# Reading a nanobody interface on an S4 domain protein

How does a binder grip a surface that mixes negatively charged aspartates, greasy methionines and glycines that offer little but backbone? Charges need partners, nonpolar groups need cover, and backbone can be reached only at close range. That is the problem at this site on an RNA-binding S4 domain-containing protein from Negativicutes.

Target sequence: MEDIAISTPSINLDQLLKWAGIIDTGGQIIPMLEDSMIKLNGNVVSERRKKIYPGDVIEIDGVGKYKVIPE

Starting nanobody (VHH): EVQLVESGGGLVQAGGSLRLSCVASGITLGDFIQAWYRQPPGNERDWVATIKGELTLYADSVKGRFTVSRDNAKNTLYLQMNSLEPEDTATYYCWDRRNDIWGQGTLVTVSS

Predicted structure:
């Protein structure tokens, strides 16, 4: 499980994945959400702009598992 | 019987290129989710690239050098690896999400 550090109190899911280098553009998250590829704390997420906080765990099928941490 | 079989690995000098293949049997890859992972000697398996339809995603360490693609007529997943570095040395595995199956791997060794 890798760490993704954020310097803000929260971040939108699409921005988090772009910040982490997982996606190049925000729109790339759409097909990922449609196929239920992303879980937040064990639950499938469908919202592109879901707010993510330090301590949250993101799992992406065919990519990896990440812990969001403060900078 | 459902199988993924990787091939195309070998010894290559730094700066070189290789194309890996992953042939699927007993399933159709289709436009679904497949991925490449790699396991460097003595290390954990690392994510390399993912494909879903036209969507391709890459680990930062391989962006601009590796390209994942799929040929549905041949039921084969590919990984084109350019500008290879010694750090790319690993056993490369393909994975199919829908069936949760892995190939047996193909070894890539990049010498300096």
């Amino acid at each position: 499980m890798e760490d993704i550090a954020i310097s803000t109190p929260s971040i939108n899911l699409d921005q988090l994945l772009k910040w982490a280098g997982i996606i190049d553009t925000g729109g790339q998250i759409i097909p990922m959400l449609e196929d239920s590829m992303i879980k937040l704390n064990g639950n499938v997420v469908s919202e592109r702009r879901k707010k993510i906080y330090p301590g949250d765990v993101i799992e992406i099928d065919g990519v990896g598992k990440y812990k969001v941490i403060p900078e | 019987e459902v199988q993924l079989v990787e091939s195309g690995g070998g010894l290559v000098q730094a700066g070189g290129s290789l194309r890996l293949s992953c042939v699927a049997s007993g399933i159709t890859l289709g436009d679904f989710i497949q991925a490449w992972y790699r396991q460097p000697p003595g290390n954990e398996r690392d994510w390399v690239a993912t494909i879903k339809g036209e969507l391709t995603l890459y680990a930062d360490s391989v962006k601009g050098r590796f390209t994942v693609s799929r040929d549905n007529a041949k039921n084969t997943l590919y990984l084109q690896m350019n500008s290879l570095e010694p750090e790319d040395t690993a056993t490369y595995y393909c994975w199919d999400r829908r069936n949760d199956i892995w190939g047996q791997g193909t070894l890539v060794t990049v010498s300096s």

Residues are numbered sequentially along each chain, without an antibody numbering scheme. All structures are modelled, and each effect comes from comparing computed interfaces rather than from measurement. Each variant is built on the best design so far, the current lead, and its substitutions are kept only if it takes over that role.

## 1. Leu55 to Phe

What happens when Leu55, in the binder's CDR2, becomes Phe?

Prediction: The variant ranks far lower. Leucine rests against Gln28 on a target helix, whereas with phenylalanine the model finds no reliable binding arrangement. A broad, rigid ring may fit this surface poorly.

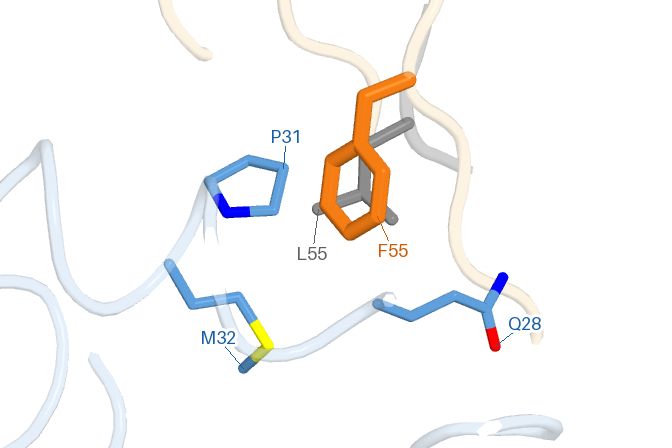
Leu55 to Phe near Gln28, Pro31 and Met32, with the old side chain gray, the new one orange and target residues blue. Here and below, any dashes link polar atoms that lie close in one sampled model; only those that persist from model to model count as bonds in the text.

## 2. Ile33 to Phe

How does the binder take Ile33 to Phe in CDR1?

Prediction: The calculation strongly disfavors it. Isoleucine lies against the target's Met37, and the variant has no dependable placement. Both side chains are hydrophobic, so size or shape is the likely difficulty.

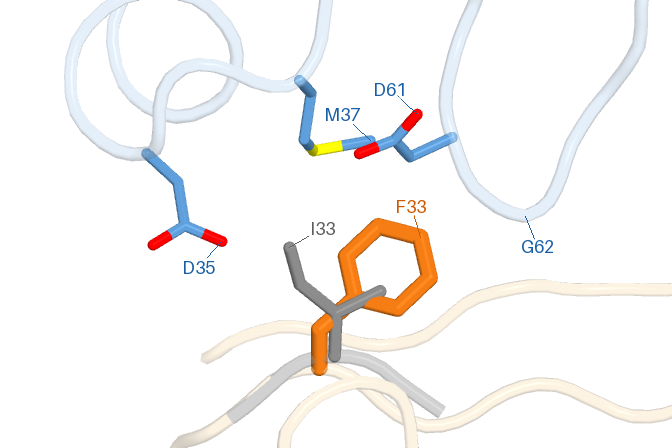
Ile33 to Phe, with target Asp35, Met37, Asp61 and Gly62.

## 3. Arg97 to Leu

What follows from Arg97 to Leu in CDR3?

Prediction: This is a much poorer predicted binder. Arginine forms salt bridges with target Asp35 and Asp61 and hydrogen-bonds to the backbone of Asp35 and Ser36. Leucine can do none of this, which probably explains why the modelled complex becomes uncertain.

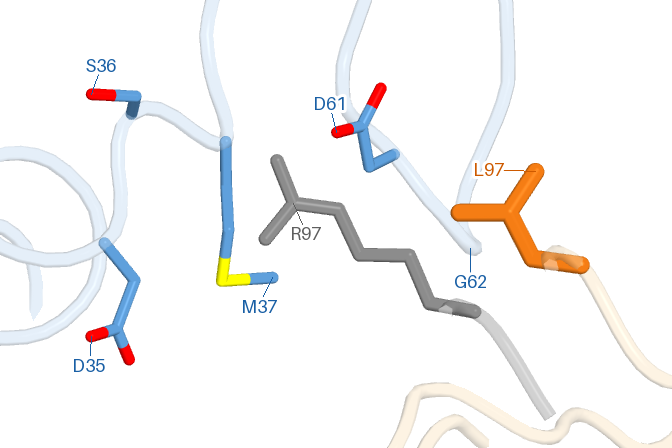
Arg97 to Leu, with target Asp35, Ser36 and Asp61.

## 4. Ile33 to Leu and Lys52 to Tyr

What if Ile33 to Leu in CDR1 comes together with Lys52 to Tyr in CDR2?

Prediction: The pair ranks far higher and becomes the current lead. Leucine keeps the contact with target Met37, branching farther from the backbone than isoleucine. Where lysine only leans on target Asp35, tyrosine hydrogen-bonds to it and also reaches Pro31 and Met37. Either substitution, or both, could supply the gain.

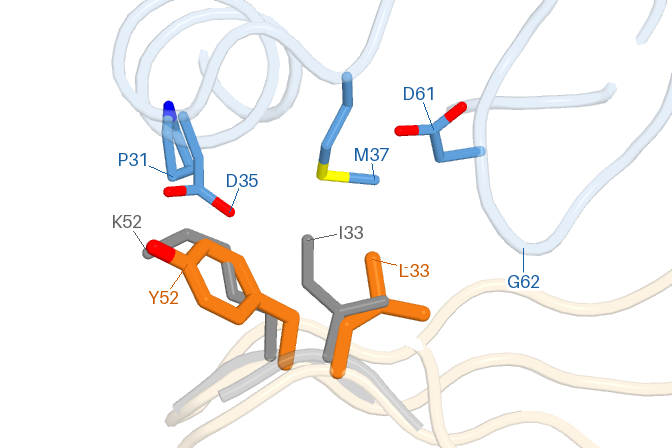
Ile33 to Leu and Lys52 to Tyr, with target Pro31, Asp35 and Met37.

## 5. Ala35 to Arg and Tyr52 to Leu

How do the binder's Ala35 to Arg, in CDR1, and Tyr52 to Leu fare together?

Prediction: They are expected to hurt badly. Alanine sits against target Gly62 and tyrosine hydrogen-bonds to target Asp35, but the variant cannot be placed with confidence. Arginine may crowd the glycine, and leucine offers the aspartate no polar partner; the two effects cannot be separated.

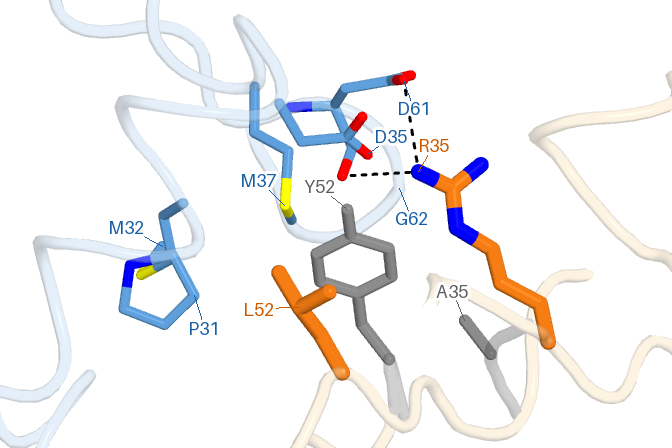
Ala35 to Arg and Tyr52 to Leu, with target Pro31, Asp35, Met37 and Gly62.

## 6. Glu54 to Asp

What does Glu54 to Asp do in CDR2?

Prediction: The ranking is essentially unchanged, so Glu54 stays. Neither residue makes lasting contact with the target, and shortening the side chain preserves its charge.

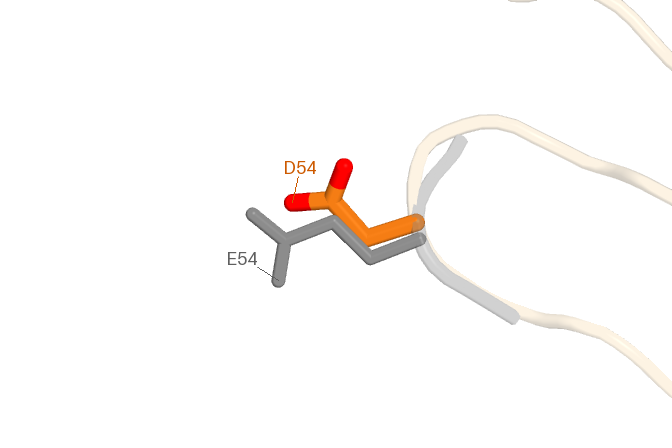
Glu54 to Asp, with no target residue near enough to draw.

## 7. Leu57 to Val

And Leu57 to Val, also in CDR2?

Prediction: The variant falls far below the current lead. Leucine nestles against the target's Ile23 and Met32, while valine yields no trustworthy complex. The shorter side chain probably cannot reach this hydrophobic patch as well.

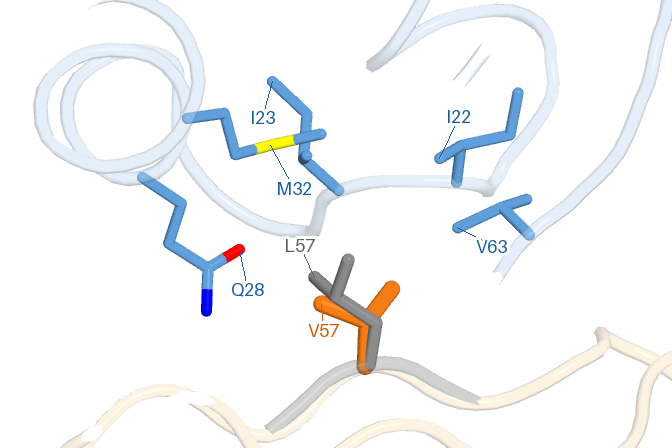
Leu57 to Val, overlaid on the earlier design's pose, with target Ile23, Gln28 and Met32.

## 8. Phe32 to Gly

What comes of Phe32 to Gly in CDR1?

Prediction: The calculation favors it, and the variant becomes the current lead. Neither residue touches the target consistently, so contacts do not explain the gain. Glycine might give the loop more freedom beside Leu33, but that is conjecture.

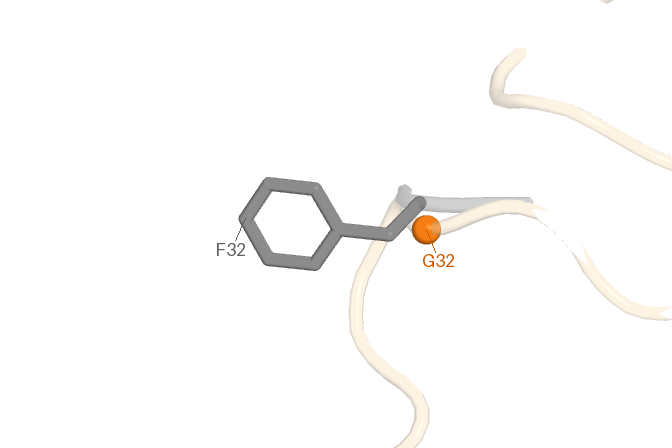
Phe32 to Gly, with no target residue within drawing range.

## 9. Trp95 to Ser

Where does Trp95 to Ser, in CDR3, leave the binder?

Prediction: It ranks lower. Tryptophan covers target Gly62, and serine loses that contact. The binder's Leu33 and Arg97 now touch Gly62, but Arg97 gives up its salt bridge and backbone hydrogen bond with target Asp35, and framework Tyr37 loses its hydrogen bond to the backbone of target Val63. The large ring seems to help position its neighbors.

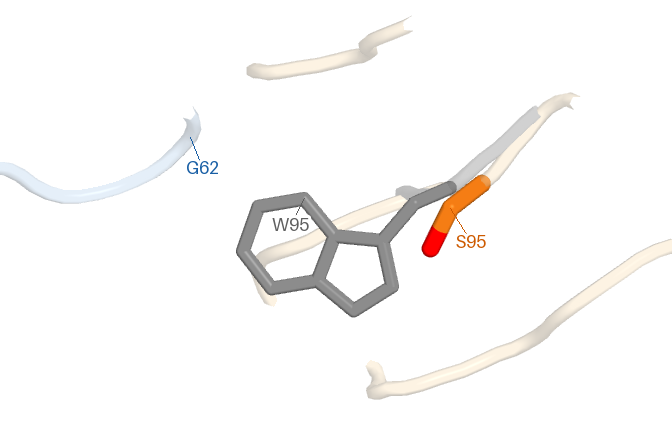
Trp95 to Ser, with target Gly62.

## 10. Thr56 to Leu

What is the effect of Thr56 to Leu in CDR2?

Prediction: The calculation is largely indifferent, and Thr56 remains. Both residues only graze target Gln28, so the added hydrophobic surface apparently finds little to cover.

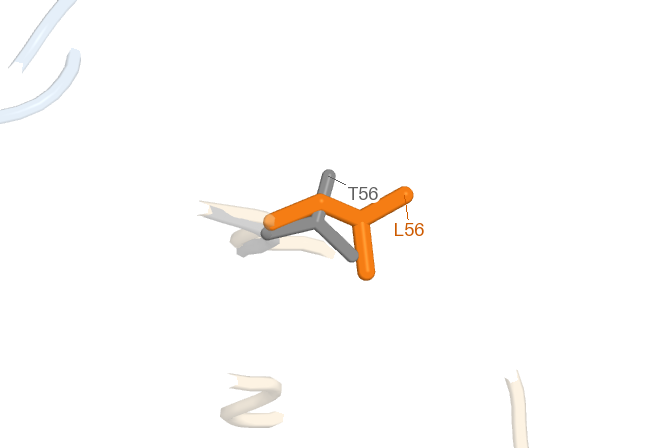
Thr56 to Leu, with no target residue close enough to show.

## 11. Thr56 to Ile

What about Thr56 to Ile?

Prediction: This variant ranks about level with the current lead and is not kept. Isoleucine, branched like threonine, likewise just brushes target Gln28. Neighboring Leu55 gains contact with target Pro31, without evident benefit.

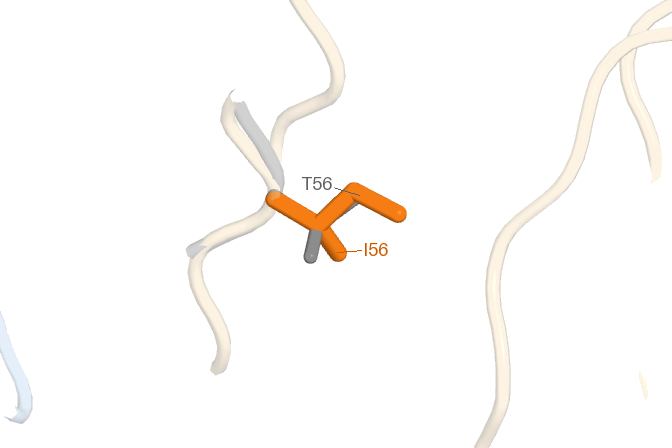
Thr56 to Ile, with no target residue in drawing range.

## 12. Leu33 to Tyr

How does Leu33 to Tyr play out in CDR1?

Prediction: It makes a far poorer predicted binder. Leucine fits against target Met37 and Asp61, and with tyrosine no convincing pose emerges. Taken with the phenylalanine result, this suggests room for an aliphatic side chain but not an aromatic ring.

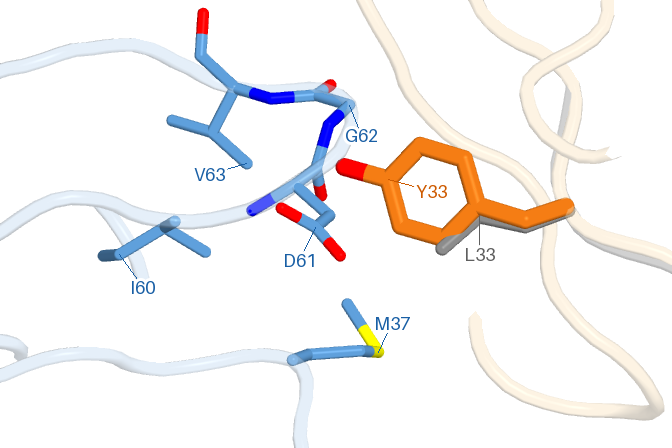
Leu33 to Tyr, overlaid on the earlier design's pose, with target Met37, Asp61 and Gly62.

## 13. Thr56 to Val

Where does Thr56 to Val rank?

Prediction: About the same, so threonine stays. Valine swaps the hydroxyl for a methyl and still only skims target Gln28, while Leu55 again picks up target Pro31. The hydroxyl appears dispensable.

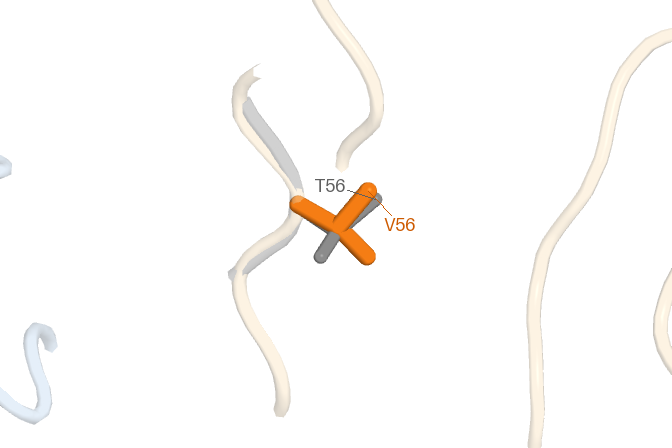
Thr56 to Val, with no target residue near enough to appear.

## 14. Leu57 to Ala and Arg97 to Gln

What results from combining Leu57 to Ala in CDR2 with Arg97 to Gln in CDR3?

Prediction: The combination is heavily disfavored by the calculation. Alanine lacks leucine's reach toward target Ile23 and Met32, and neutral glutamine cannot replace arginine's salt bridges with Asp35 and Asp61. The model settles on no credible complex. Earlier single substitutions at each position also hurt, so either could be responsible.

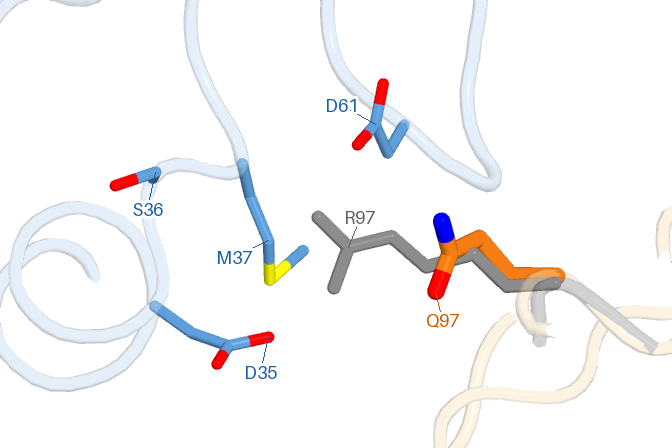
Arg97 to Gln, overlaid on the earlier design's pose, with target Asp35, Ser36 and Asp61.

## 15. Thr50 to Arg

What does Thr50 to Arg bring to CDR2?

Prediction: The substitution is expected to hurt greatly. Threonine hydrogen-bonds to the backbone of target Gly62, whereas the arginine variant has no secure placement. Arginine can also donate hydrogen bonds, but is probably too long for so close an approach.

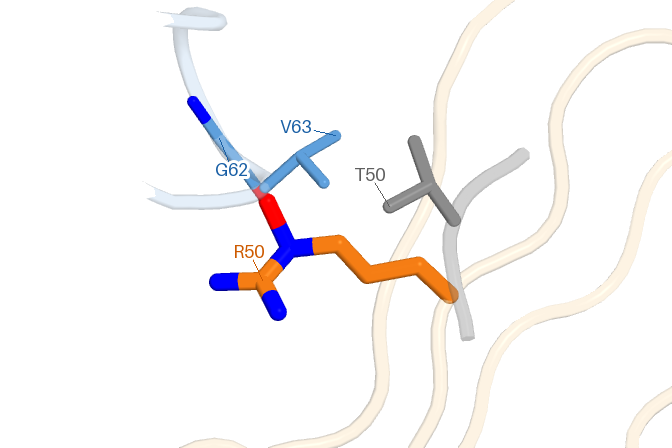
Thr50 to Arg, with target Gly62 and Val63.

## 16. Tyr58 to Arg and Trp95 to Phe

How does the binder respond to Tyr58 to Arg in CDR2 plus Trp95 to Phe in CDR3?

Prediction: The variant ranks much lower. Tyrosine grazes target Gly21; arginine adds only glancing contact with Ile22 and Asp24. Phenylalanine loses tryptophan's contact with target Gly62, as does the binder's unchanged Ala35, and Arg97 lets go of target Asp35. The resemblance to Trp95 to Ser points toward the smaller ring, though Arg58 may share the cost.

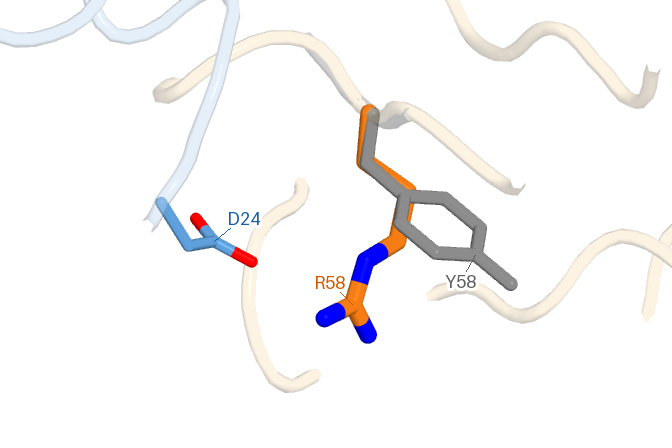
Tyr58 to Arg, with target Asp24.

## 17. Tyr52 to Lys

What happens with Tyr52 to Lys, which restores the starting residue?

Prediction: This is a better predicted binder and becomes the current lead. Tyrosine's hydrogen bond to target Asp35 and contact with Met37 give way to a salt bridge with Asp35. The binder's Tyr37 also gains contact with target Gly62, and Leu55 with Pro31. In hindsight, Leu33 may have driven the earlier paired gain, although Gly32 has since changed the background.

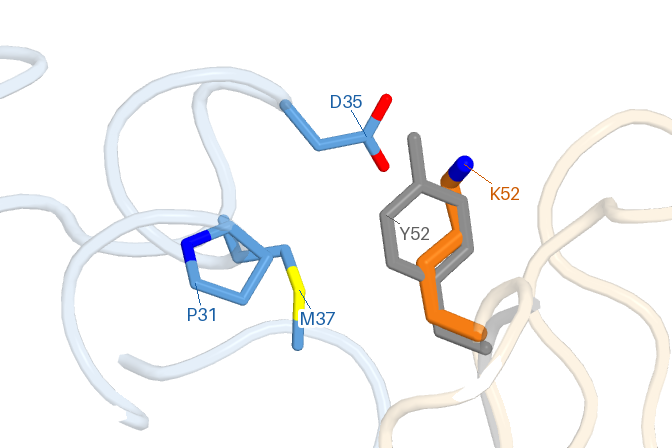
Tyr52 to Lys, with target Pro31, Asp35 and Met37.

## 18. Arg98 to Lys

What does Arg98 to Lys change in CDR3?

Prediction: The ranking hardly moves, and Arg98 is retained. The charge is conserved, and unlike neighboring Arg97, neither residue engages the target steadily.

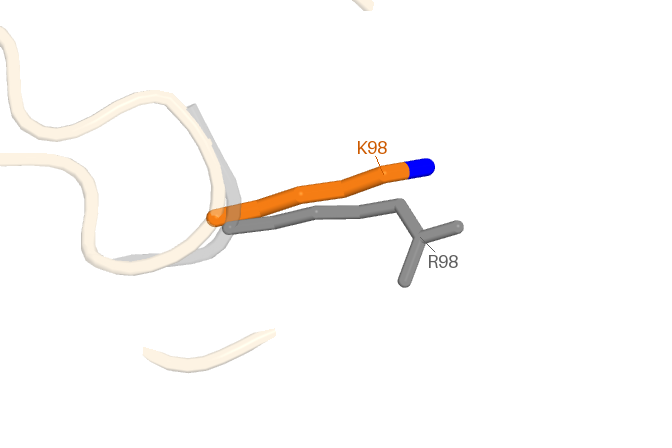
Arg98 to Lys, with no target residue close enough to draw.

## 19. Lys52 to Ser

How does Lys52 to Ser compare?

Prediction: It is expected neither to help nor to hurt appreciably, so lysine stays. Serine replaces the salt bridge to target Asp35 with a hydrogen bond. A small polar partner seems to serve about as well, so charge alone probably does not explain lysine's advantage over tyrosine.

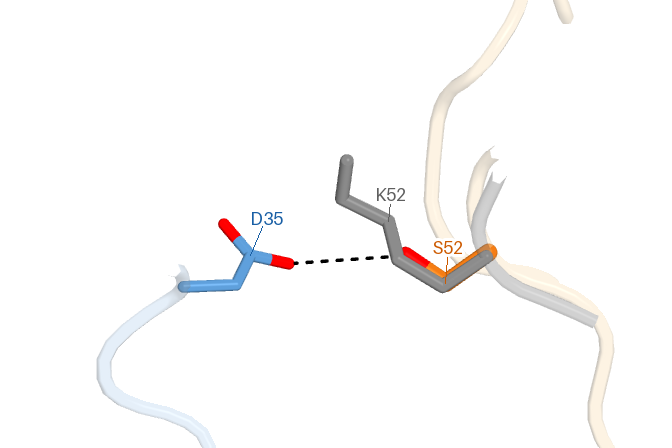
Lys52 to Ser, with target Asp35.

## What this target wants from a binder

The best design is variant 17, which differs from the start by Phe32 to Gly and Ile33 to Leu. It ranks far higher than the starting nanobody, and its interface is predicted with confidence.

Final sequence: EVQLVESGGGLVQAGGSLRLSCVASGITLGDGLQAWYRQPPGNERDWVATIKGELTLYADSVKGRFTVSRDNAKNTLYLQMNSLEPEDTATYYCWDRRNDIWGQGTLVTVSS

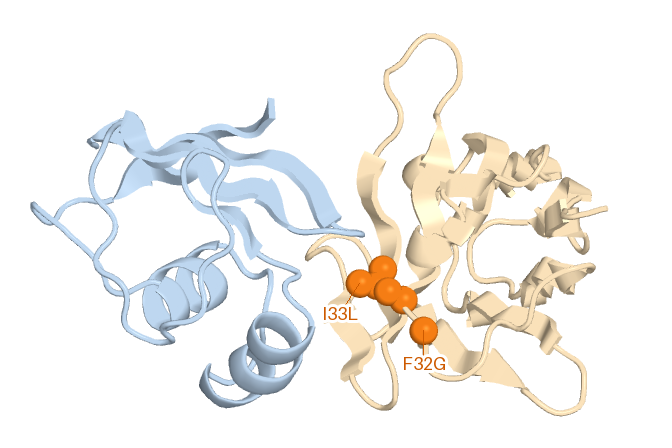
The final complex, with the target pale blue, the binder pale orange and side chains that differ from the start as orange spheres.

For the target's acidic residues, the predictions favor arginine at binder position 97, bridging Asp35 and Asp61, and lysine or serine at 52, facing Asp35. Framework Lys63, never varied, pairs with target Asp24 and hydrogen-bonds to the Gly21 backbone.

For the hydrophobic surface, they favor leucines: Leu33 against target Met37, Leu55 across Gln28, Pro31 and Met32, and Leu57 against Met32. Around target Gly62 and Val63, they favor keeping the binder's small Ala35 and Thr50 beside the large Trp95, with the unvaried framework residues Tyr37 and Trp47 hydrogen-bonding to target backbone.

The calculation argues against aromatic rings at binder positions 33 and 55, shortening 57, shrinking 95, removing the charge at 97, and arginine at 50 or possibly 35. It favors glycine at 32 for reasons the contacts leave open, and tolerates the substitutions tried at 54, 56 and 98.